Side-chain edits in a nanobody designed against a Barstar family protein

The starting design is a 119-residue nanobody (VHH), modelled against a helical face and an adjoining strand of a bacterial Barstar family protein.

Target sequence: MFALRVKIDLDQIKDWEAFHEVFFEVMGFPGFYGRNMNAWIDCMSYIDDPEAKMSKVVVKPGDILELELEGAEKFCEQSSEILKELVLCSGFVNERFISAGSETRISLIPT

Starting binder sequence: EVQLVESGGGVVQPGGSLRLSCAASGSTISGSILAWYRQAPGKQRELVALIFSEGLTVSADSVKGRFTISRVNAKDTVYLQMNSLRPEDTALYYCYMQGSYGRGGGNYWGQGTLVTVSS

Backbone model:
């Protein structure tokens, strides 16, 4: 089991538009990315399947993607609703992995 | 296997207080996100409060100033201190853990503890 760590600079996320732009760029979501949380869940659910072409950031099945959330304390004070939704939706992605019998997981690491 | 066991629920009058506890077994809570969710009859489950491994917390607007989530990693336990309770807080309260370590990094739910606020 291996972990890949990806940095998310929360200082760049001032609203939902910026949230989706940052993730689009960092994860390499496809050009048809819908820029809503359902689309985010769909793209993140394929991080262990490079053939799906839903993310350029990929892990092997059973590996952990660690999202390092830089600036989390300030972000929690300023954008708590976005942070709550990120936590909720990462959980939904992990439930999809669990339902598929996969050990692949997304982990959120505040820094 | 990872298990979460809630306790501390009960019946309390409006304005009262309760402290919910959730003990984890089969995994340490270090490095995990812990949360409390609640579900009132006929409603969808909603987030009440969450706490990151380093202690950063987020609470729902409806409970800010009244509920405080905390964790004691050495005891593998997360708490919800509930003050100034209102009838609207009546719900089944669930402990949730989103793990971030190795093979034990799953999503786990407790069975819930019932909180009833009535006069």
């Amino acid at each position: 089991m291996f972990a890949l760590r990806v940095k998310i600079d929360l200082d760049q996320i001032k609203d939902w538009e910026a949230f989706h732009e940052v993730f689009f760029e960092v994860m390499g979501f496809p050009g048809f990315y819908g820029r809503n949380m359902n689309a985010w869940i769909d793209c993140m659910s394929y991080i262990d399947d490079p053939e799906a072409k839903m993310s350029k950031v990929v892990v092997k099945p059973g590996d952990i993607l660690e999202l390092e959330l830089e600036g989390a304390e300030k972000f929690c004070e300023q954008s708590s609703e976005i942070l709550k939704e990120l936590v909720l939706c990462s959980g939904f992605v992990n439930e999809r992995f669990i339902s598929a019998g996969s050990e692949t997981r997304i982990s959120l690491i505040p820094t | 296997e990872v298990q979460l066991v809630e306790s501390g629920g009960g019946v309390v009058q409006p304005g009262g207080s309760l402290r919910l506890s959730c003990a984890a077994s089969g995994s340490t809570i270090s490095g995990s996100i812990l949360a409390w969710y609640r579900q009132a009859p006929g409603k969808q489950r909603e987030l009440v409060a969450l706490i990151f491994s380093e202690g950063l917390t987020v609470s729902a607007d409806s409970v800010k100033g009244r509920f405080t989530i905390s964790r004691v990693n050495a005891k593998d336990t997360v708490y919800l201190q509930m003050n100034s309770l209102r009838p609207e807080d009546t719900a089944l309260y669930y402990c949730y853990m989103q793990g971030s370590y190795g093979r034990g990094g799953g999503n786990y739910w407790g069975q819930g503890t019932l909180v009833t606020v009535s006069s």

Residues are numbered sequentially along each chain, without an antibody numbering scheme. Nothing here is measured in a laboratory: every structure and every effect is a computed prediction.

The binder's CDR2 supplies much of the initial contact. Its Leu50 rests on target Val87, Phe52 on target Leu83, Val87 and Pro110, and Glu54 on target Pro110. Binder Leu56 and Val58 cover target Ala72, Glu73, Cys76, Ser80 and Lys84, and the backbone of binder Ser59 hydrogen-bonds to that lysine. Ile33 of CDR1 meets target Val87 and Leu108, while framework Tyr37 and Leu47 meet target Leu88 and Lys84, respectively. In CDR3, Gln98 hydrogen-bonds to target Ser90, and Asn107 to the backbone of target Gly91. Binder Asp61 lies near the like charge of target Glu81.

Mutant 1. Predicted affinity for the target after p.Gly99Ser: improved. Binder position 99, in CDR3, makes no steady target contact as either glycine or serine, but its neighbour Ser100 now lies against target Arg105. Serine allows fewer backbone conformations than glycine, so the benefit may be indirect, through a better-ordered loop. This mutant becomes the best design so far.

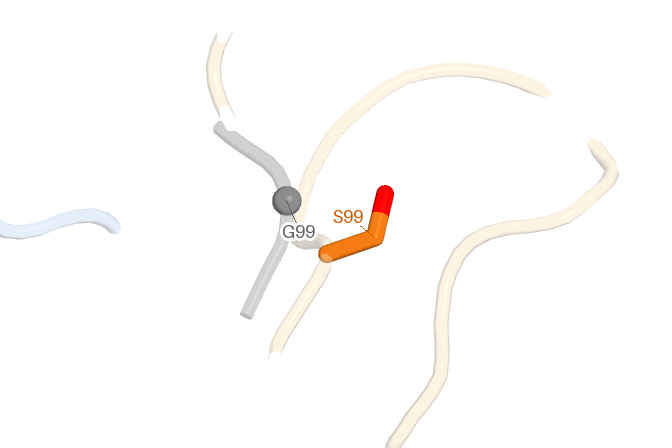
The binder edit p.Gly99Ser, with the old residue gray and the new one orange; target residues are blue in the close-ups, but none is near enough to appear here. Only one of the repeated predictions is pictured each time, with dashes for its possible hydrogen bonds; the discussion ignores those that don't recur across predictions.

Mutant 2. Once p.Ser100Tyr and p.Tyr101Phe are made in CDR3, the modelled interaction with the target is undermined. Binder Ser100 touches target Arg105 and Ser107 and hydrogen-bonds to the backbone of target Ile106; tyrosine contacts Ile106 and Ser107 without that bond. Binder Tyr101 lies against target Ile64, Glu66 and Ser107, hydrogen-bonding to the last two, whereas phenylalanine, which lacks the hydroxyl, has no lasting contact. The cost cannot be assigned to either edit alone, and both are dropped.

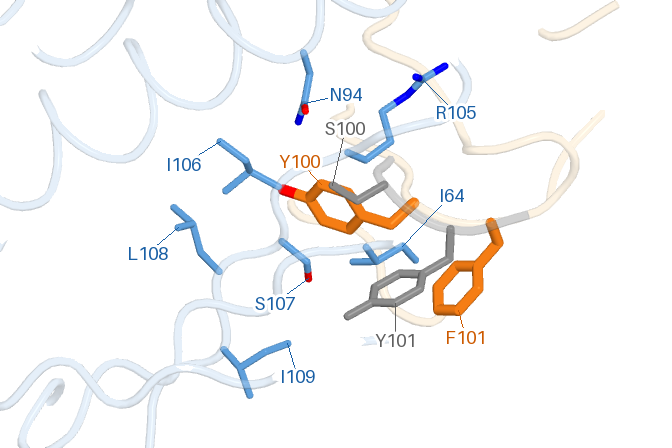
The binder edits p.Ser100Tyr and p.Tyr101Phe, with target Ile64, Asn94 and Arg105 to Ile109.

Mutant 3. Should the binder carry p.Leu56Arg and p.Tyr101His, its affinity for the target is expected to rise. In CDR2, position 56 leaves target Ala72 and Cys76 for Pro110 and Thr111, where the long arginine hydrogen-bonds to the Thr111 backbone. Binder His101 retains none of the tyrosine's steady contacts, so those are evidently dispensable in this combination. The pose also shifts: binder Lys64 forms a salt bridge with target Glu77, and binder Tyr37 and Tyr96 reach target Lys84 and Val87, respectively. Binder Leu47 loses target Lys84, and Phe52 loses target Leu83 and Val87. The gain may come from this repositioning, and neither edit can be credited separately. Both are carried forward.

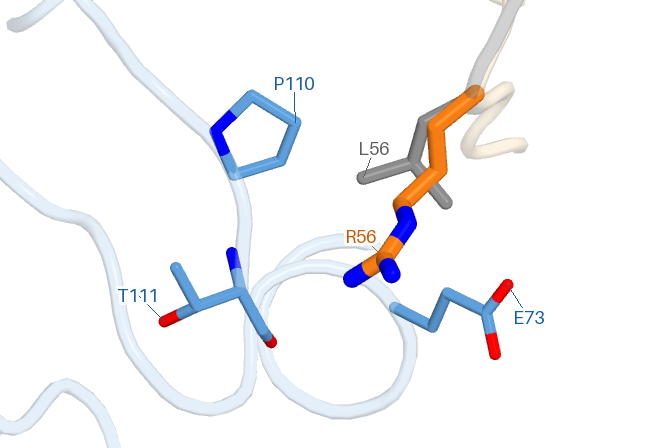
The binder edit p.Leu56Arg, with the old binder superposed on the new pose, beside target Glu73, Pro110 and Thr111.

Mutant 4. The p.Val58Ala variant shows greatly reduced predicted binding relative to the best design so far. Valine at this CDR2 position spans target Ala72, Glu73 and Cys76, while alanine reaches only Cys76. Removing two methyl groups probably leaves this helical surface poorly covered, and a regained contact between binder Leu47 and target Lys84 does not compensate. Val58 stays.

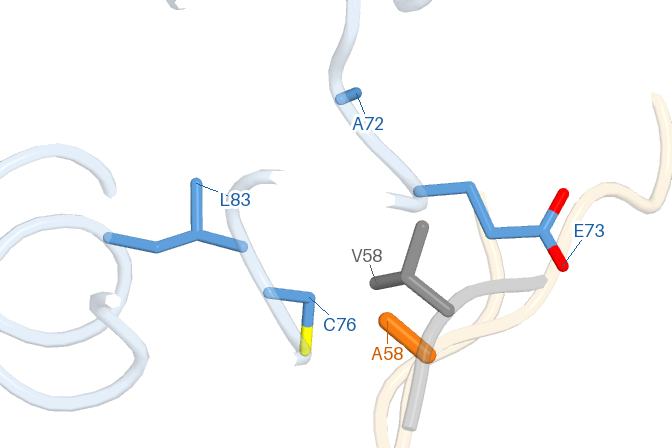
The binder edit p.Val58Ala, with target Ala72, Glu73, Cys76 and Leu83.

Mutant 5. The binder is changed by p.Phe52Met, and what follows for predicted binding is severe impairment. The CDR2 phenylalanine rests on target Pro110; with methionine, the binder cannot be placed reliably, so no new contacts can be described. Aromatic rings pair well with proline, and a flexible chain may be a poor substitute despite being hydrophobic. The edit is discarded.

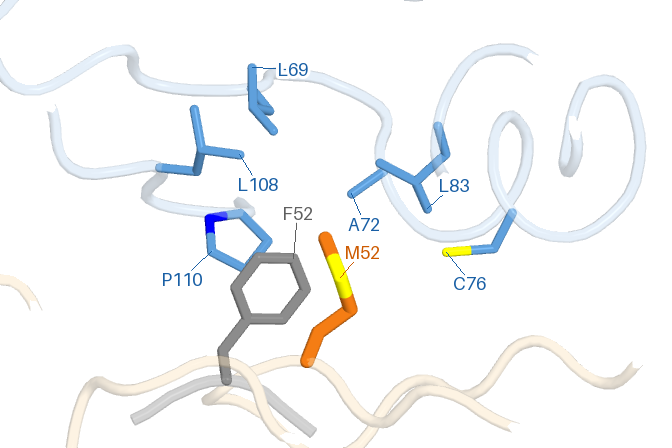
The binder edit p.Phe52Met, with target Leu69, Ala72, Cys76, Leu83, Leu108 and Pro110.

Mutant 6. Upon p.Gly105Leu, the complex is predicted to form far less readily. The binder's CDR3 glycine only grazes target Glu95, Ile98 and Arg105, whereas leucine settles against Arg105. This added contact does not explain the loss; the loop may need glycine's small size or backbone freedom. Glycine is retained.

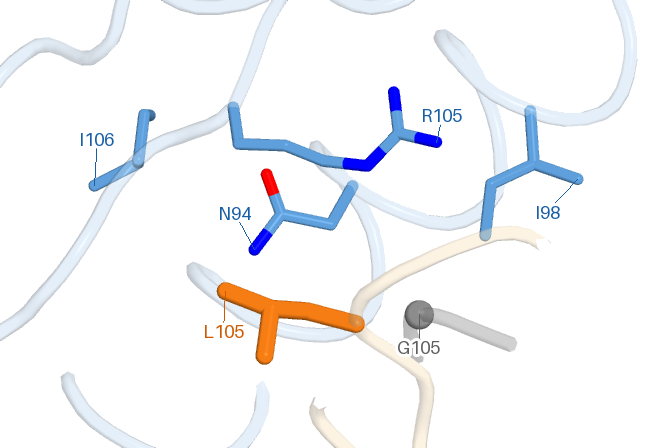
The binder edit p.Gly105Leu, with target Asn94, Ile98, Arg105 and Ile106.

Mutant 7. Computed affinity for the target after p.Tyr96Gln: sharply reduced. At the base of CDR3, the tyrosine ring covers target Val87 and Leu88, but glutamine keeps only Leu88. The hydrogen bond from binder Gln98 to target Ser90 also disappears. A narrower, polar side chain seems ill suited to these two aliphatic residues, and the edit is not kept.

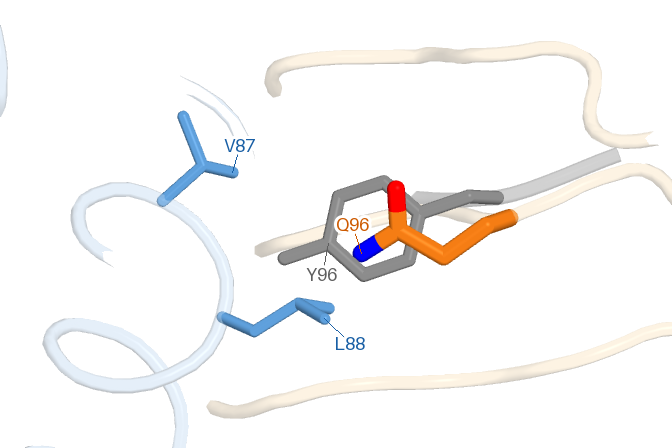
The binder edit p.Tyr96Gln, with target Val87 and Leu88.

Mutant 8. Once p.Asn107Thr is made, the predicted interaction is strongly undermined. Both CDR3 residues touch target Gly91 and hydrogen-bond through their backbone to target Glu95, but only asparagine also bonds to the backbone of target Leu88. The shorter, branched threonine probably cannot reach that partner. Binder Glu54 additionally loses target Pro110. Asn107 remains in the binder.

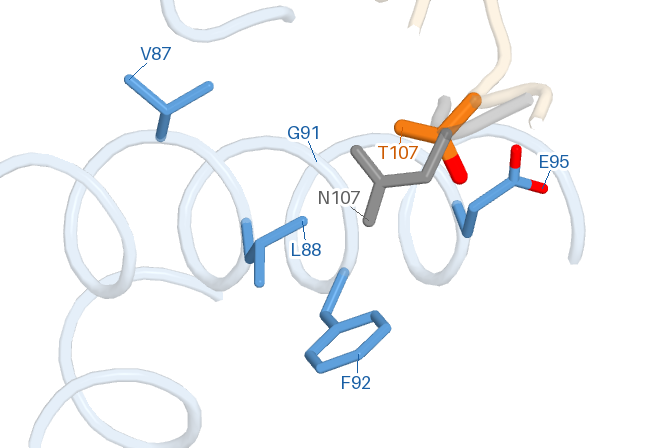
The binder edit p.Asn107Thr, with target Val87, Leu88, Gly91, Phe92 and Glu95.

Mutant 9. Should the binder carry p.Ser100Trp, its modelled affinity falls steeply. In the current pose, binder Ser100 only brushes target Asn94, Arg105, Ile106 and Ser107. Tryptophan presses against Asn94 and Arg105, while binder Asn107 loses its bond to the target Leu88 backbone. The bulky ring may gain local contact by displacing the rest of CDR3. The best design so far is unchanged.

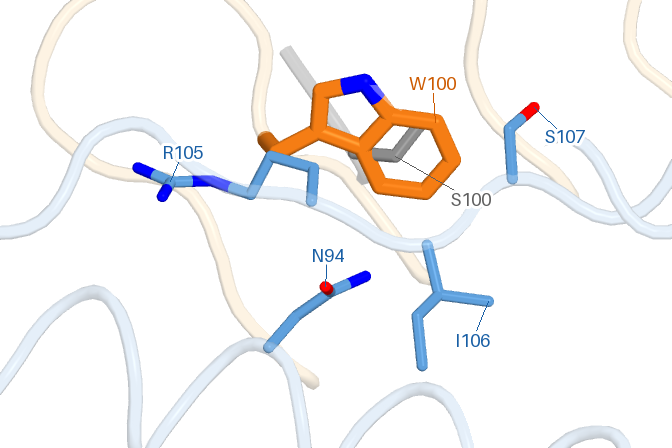
The binder edit p.Ser100Trp, with target Asn94, Arg105, Ile106 and Ser107.

Mutant 10. The p.Gln98Asn variant shows improved predicted binding. Both amides at this CDR3 position hydrogen-bond to target Ser90 and to the backbone of target Val87. Asparagine, one methylene shorter, lies against Val87 where glutamine lies against target Gly91. Making the same bonds with a shorter, less flexible side chain plausibly gives a snugger fit to the helix. This mutant becomes the best design so far.

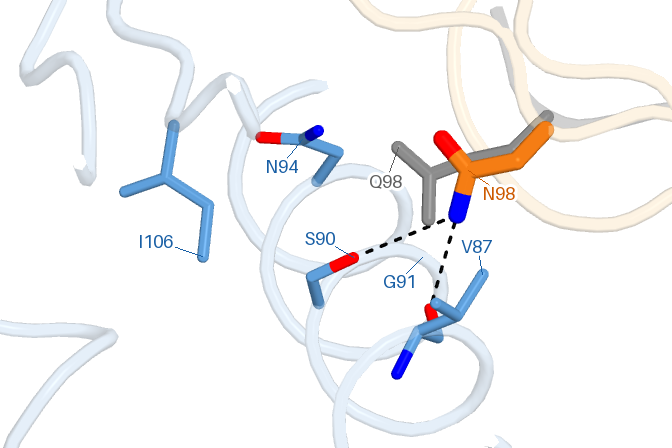
The binder edit p.Gln98Asn, with target Val87, Ser90, Gly91, Asn94 and Ile106.

Mutant 11. The binder is changed by p.Ser100Arg, and the predicted consequence is a large impairment. Binder Ser100 now touches and hydrogen-bonds to target Ser107; arginine gives this up and merely skims target Arg105. Binder Asn107 gains target Phe92, but binder Leu50, Val58 and Lys64 lose target Val87, Ala72 and Glu77, respectively. Bulk, and perhaps positive charge near the target arginine, may unsettle the wider interface. The edit is dropped.

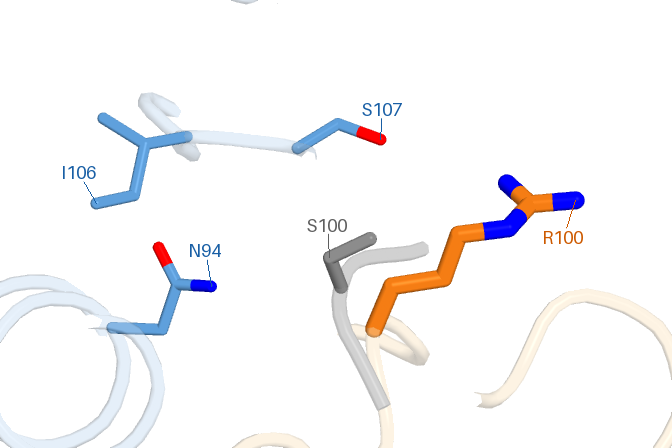
The binder edit p.Ser100Arg, with target Asn94, Ile106 and Ser107.

Mutant 12. Upon p.Arg56Leu, the complex is expected to form more readily. The restored leucine leaves target Pro110 and Thr111, giving up arginine's hydrogen bond, and covers target Ala72, Glu73 and Cys76. Binder Ile33, Leu47 and Phe52 gain target Val87, Lys84 and Leu83, respectively. Binder Val58 loses target Ala72 and Glu73, and binder Arg45 loses a backbone bond to target Lys84. Nonpolar packing on the helix appears preferable here, which suggests, without proving, that arginine was not the source of the gain in mutant 3. Leu56 is carried forward alongside Asn98, Ser99 and His101.

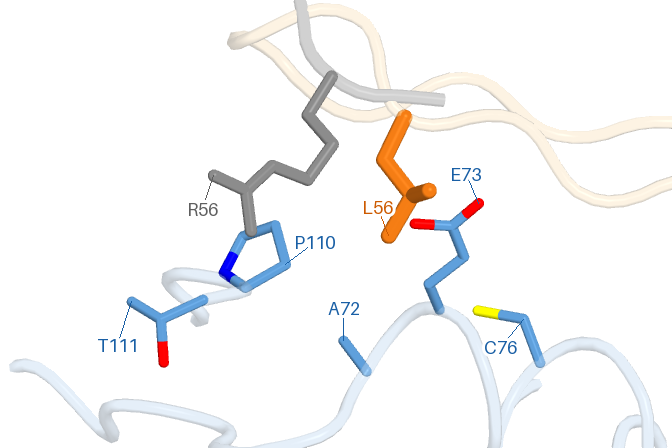
The binder edit p.Arg56Leu, with target Ala72, Glu73, Cys76, Pro110 and Thr111.

Mutant 13. Predicted affinity for the target after p.Tyr96Trp and p.Asn107Ser: greatly reduced. Tryptophan keeps target Val87 but loses Leu88. Serine retains only a contact with target Glu95, without asparagine's hydrogen bonds or its contact with target Gly91. Binder Asn98 also parts from target Val87, and binder Arg103 loses its backbone bond to target Arg105. Both edited positions thus release target Leu88, a plausible cause, though their shares cannot be separated. Neither edit is kept.

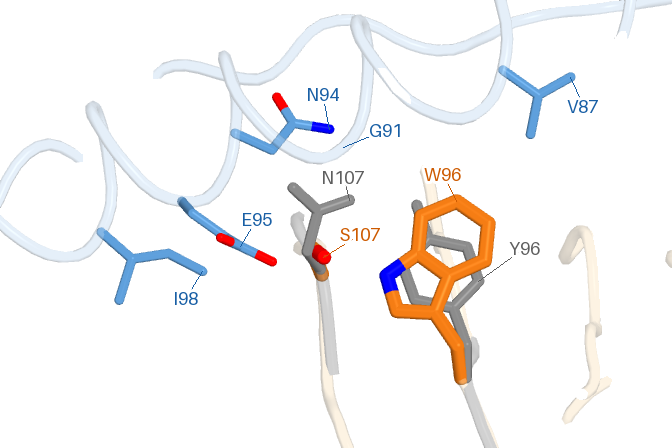
The binder edits p.Tyr96Trp and p.Asn107Ser, with the old binder superposed on the new pose, beside target Val87, Gly91, Asn94, Glu95 and Ile98.

Mutant 14. Once p.Phe52Ile and p.Gly105Val are made, the modelled interaction is severely undermined. Isoleucine preserves the contacts with target Leu83 and Pro110 and adds Cys76, while valine meets target Ile64 and Arg105 where glycine makes only glancing contact. The pose shifts. Binder Ile33, Tyr37 and Val58 gain target Pro110, Leu88 and Ser80, respectively, but binder Glu54, Leu56 and Tyr96 lose target Pro110, Ala72 and Leu88. Either edit could be responsible, since mutants 5 and 6 show both positions to be sensitive. Both are discarded.

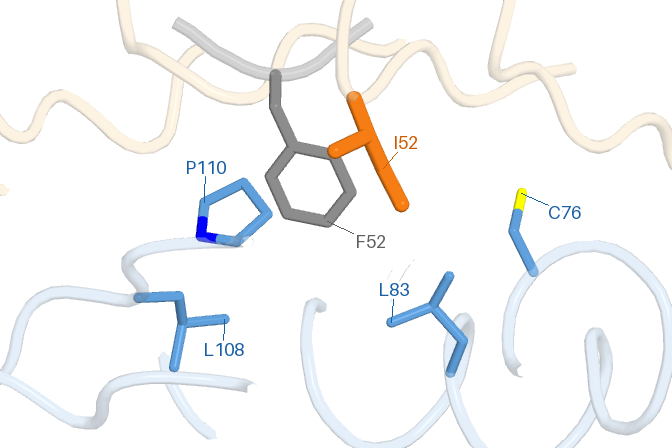
The binder edit p.Phe52Ile, with target Cys76, Leu83, Leu108 and Pro110.

Mutant 15. Should the binder carry p.Gly104Gln, its affinity is predicted to hold roughly steady. The CDR3 glycine hydrogen-bonds through its backbone to target Arg105, whereas glutamine only brushes target Ile98. Binder Arg103 also loses its backbone bond to target Arg105, so these two bonds appear to contribute little. With no clear gain, Gly104 stays.

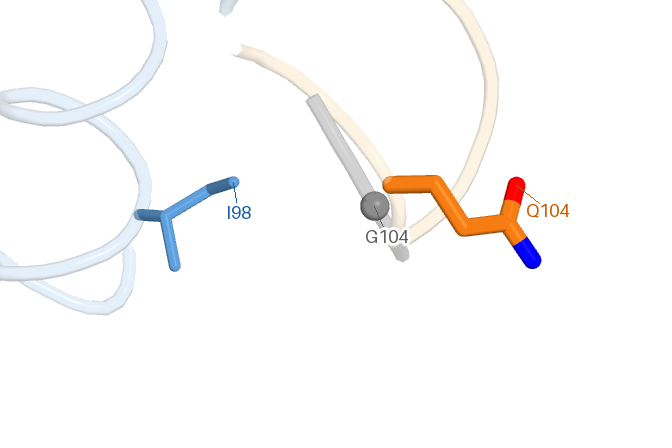
The binder edit p.Gly104Gln, with target Ile98.

Mutant 16. The p.Ser100Arg variant, now built on the design with Leu56, shows reduced predicted binding. This time arginine preserves serine's contact and hydrogen bond with target Ser107. Binder Arg103 loses its bond to target Arg105, but mutant 15 tolerates that loss, so the contacts do not explain the decline. The result fits a preference for a small residue here, and Ser100 is retained.

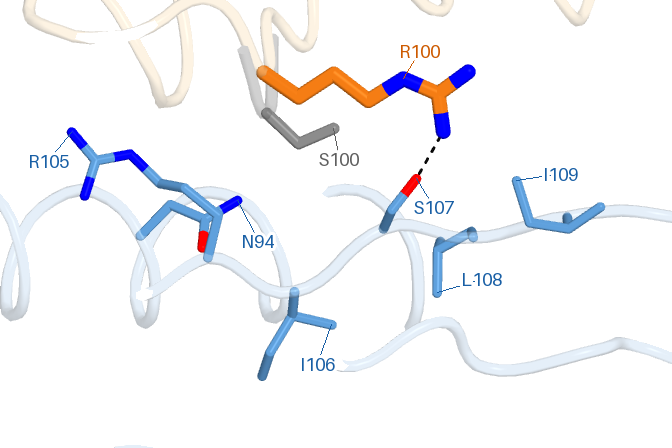
The binder edit p.Ser100Arg, with target Asn94 and Arg105 to Ile109.

Mutant 17. The binder is changed by p.Gly106Ala, and what follows for computed binding is impairment. The CDR3 glycine lightly touches target Gly91, Asn94 and Glu95; alanine sits against Gly91 and Asn94, and binder Arg103 again loses its bond to target Arg105. Even a methyl group may crowd the loop where it passes the helix, or restrict its backbone. The edit is not kept.

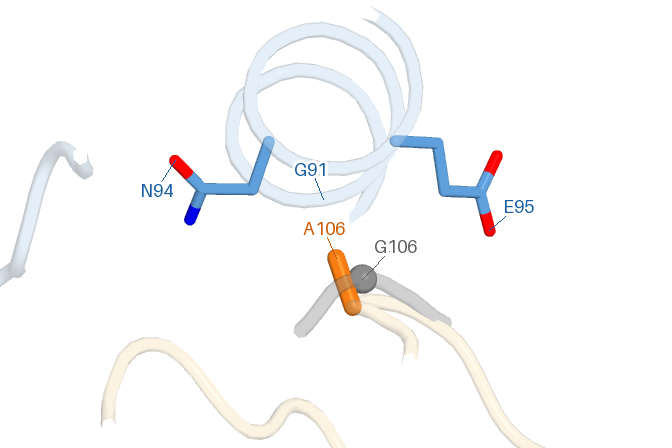
The binder edit p.Gly106Ala, with target Gly91, Asn94 and Glu95.

The best design overall is mutant 12, which differs from the start by p.Gln98Asn, p.Gly99Ser and p.Tyr101His. Its predicted binding is far better than that of the starting design, and its interface is modelled with confidence.

Final binder sequence: EVQLVESGGGVVQPGGSLRLSCAASGSTISGSILAWYRQAPGKQRELVALIFSEGLTVSADSVKGRFTISRVNAKDTVYLQMNSLRPEDTALYYCYMNSSHGRGGGNYWGQGTLVTVSS

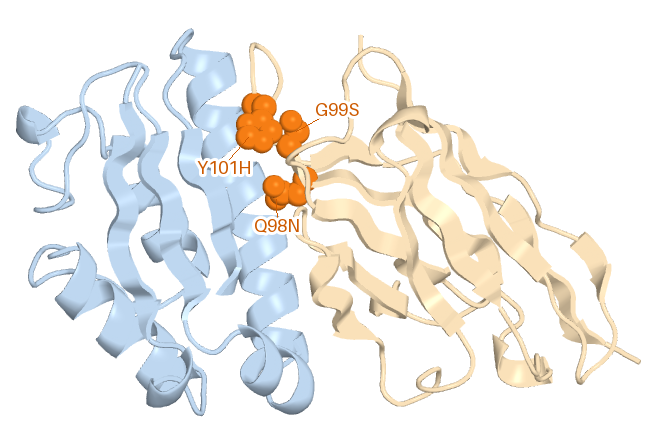
The whole final complex, with the target pale blue, the binder pale orange and the side chains that differ from the start as orange spheres.

Against this target, the predictions favor hydrophobic coverage of the helical face and nearby strand. Binder Phe52 supplies an aromatic ring for target Leu83 and Pro110, Leu56 and Val58 supply aliphatic bulk around target Cys76, and Tyr96 spans target Val87 and Leu88. Binder Ile33, Tyr37, Leu47, Leu50 and Glu54 add contacts but are untested.

In CDR3, the predictions favor short polar side chains: Asn98 for target Ser90 and the Val87 backbone, Ser100 for target Ser107, and Asn107 for the target Leu88 backbone. Serine is preferred to glycine at binder position 99, and His101 belongs to the best design, although its own effect is never isolated. Binder positions 105 and 106 do best as glycine, while 104 tolerates glutamine. The changes to avoid are bulk at binder position 100, side chains at 105 or 106, shrinking Val58, and replacing Phe52, Tyr96 or Asn107 with the residues tried here, even where a replacement adds a local contact.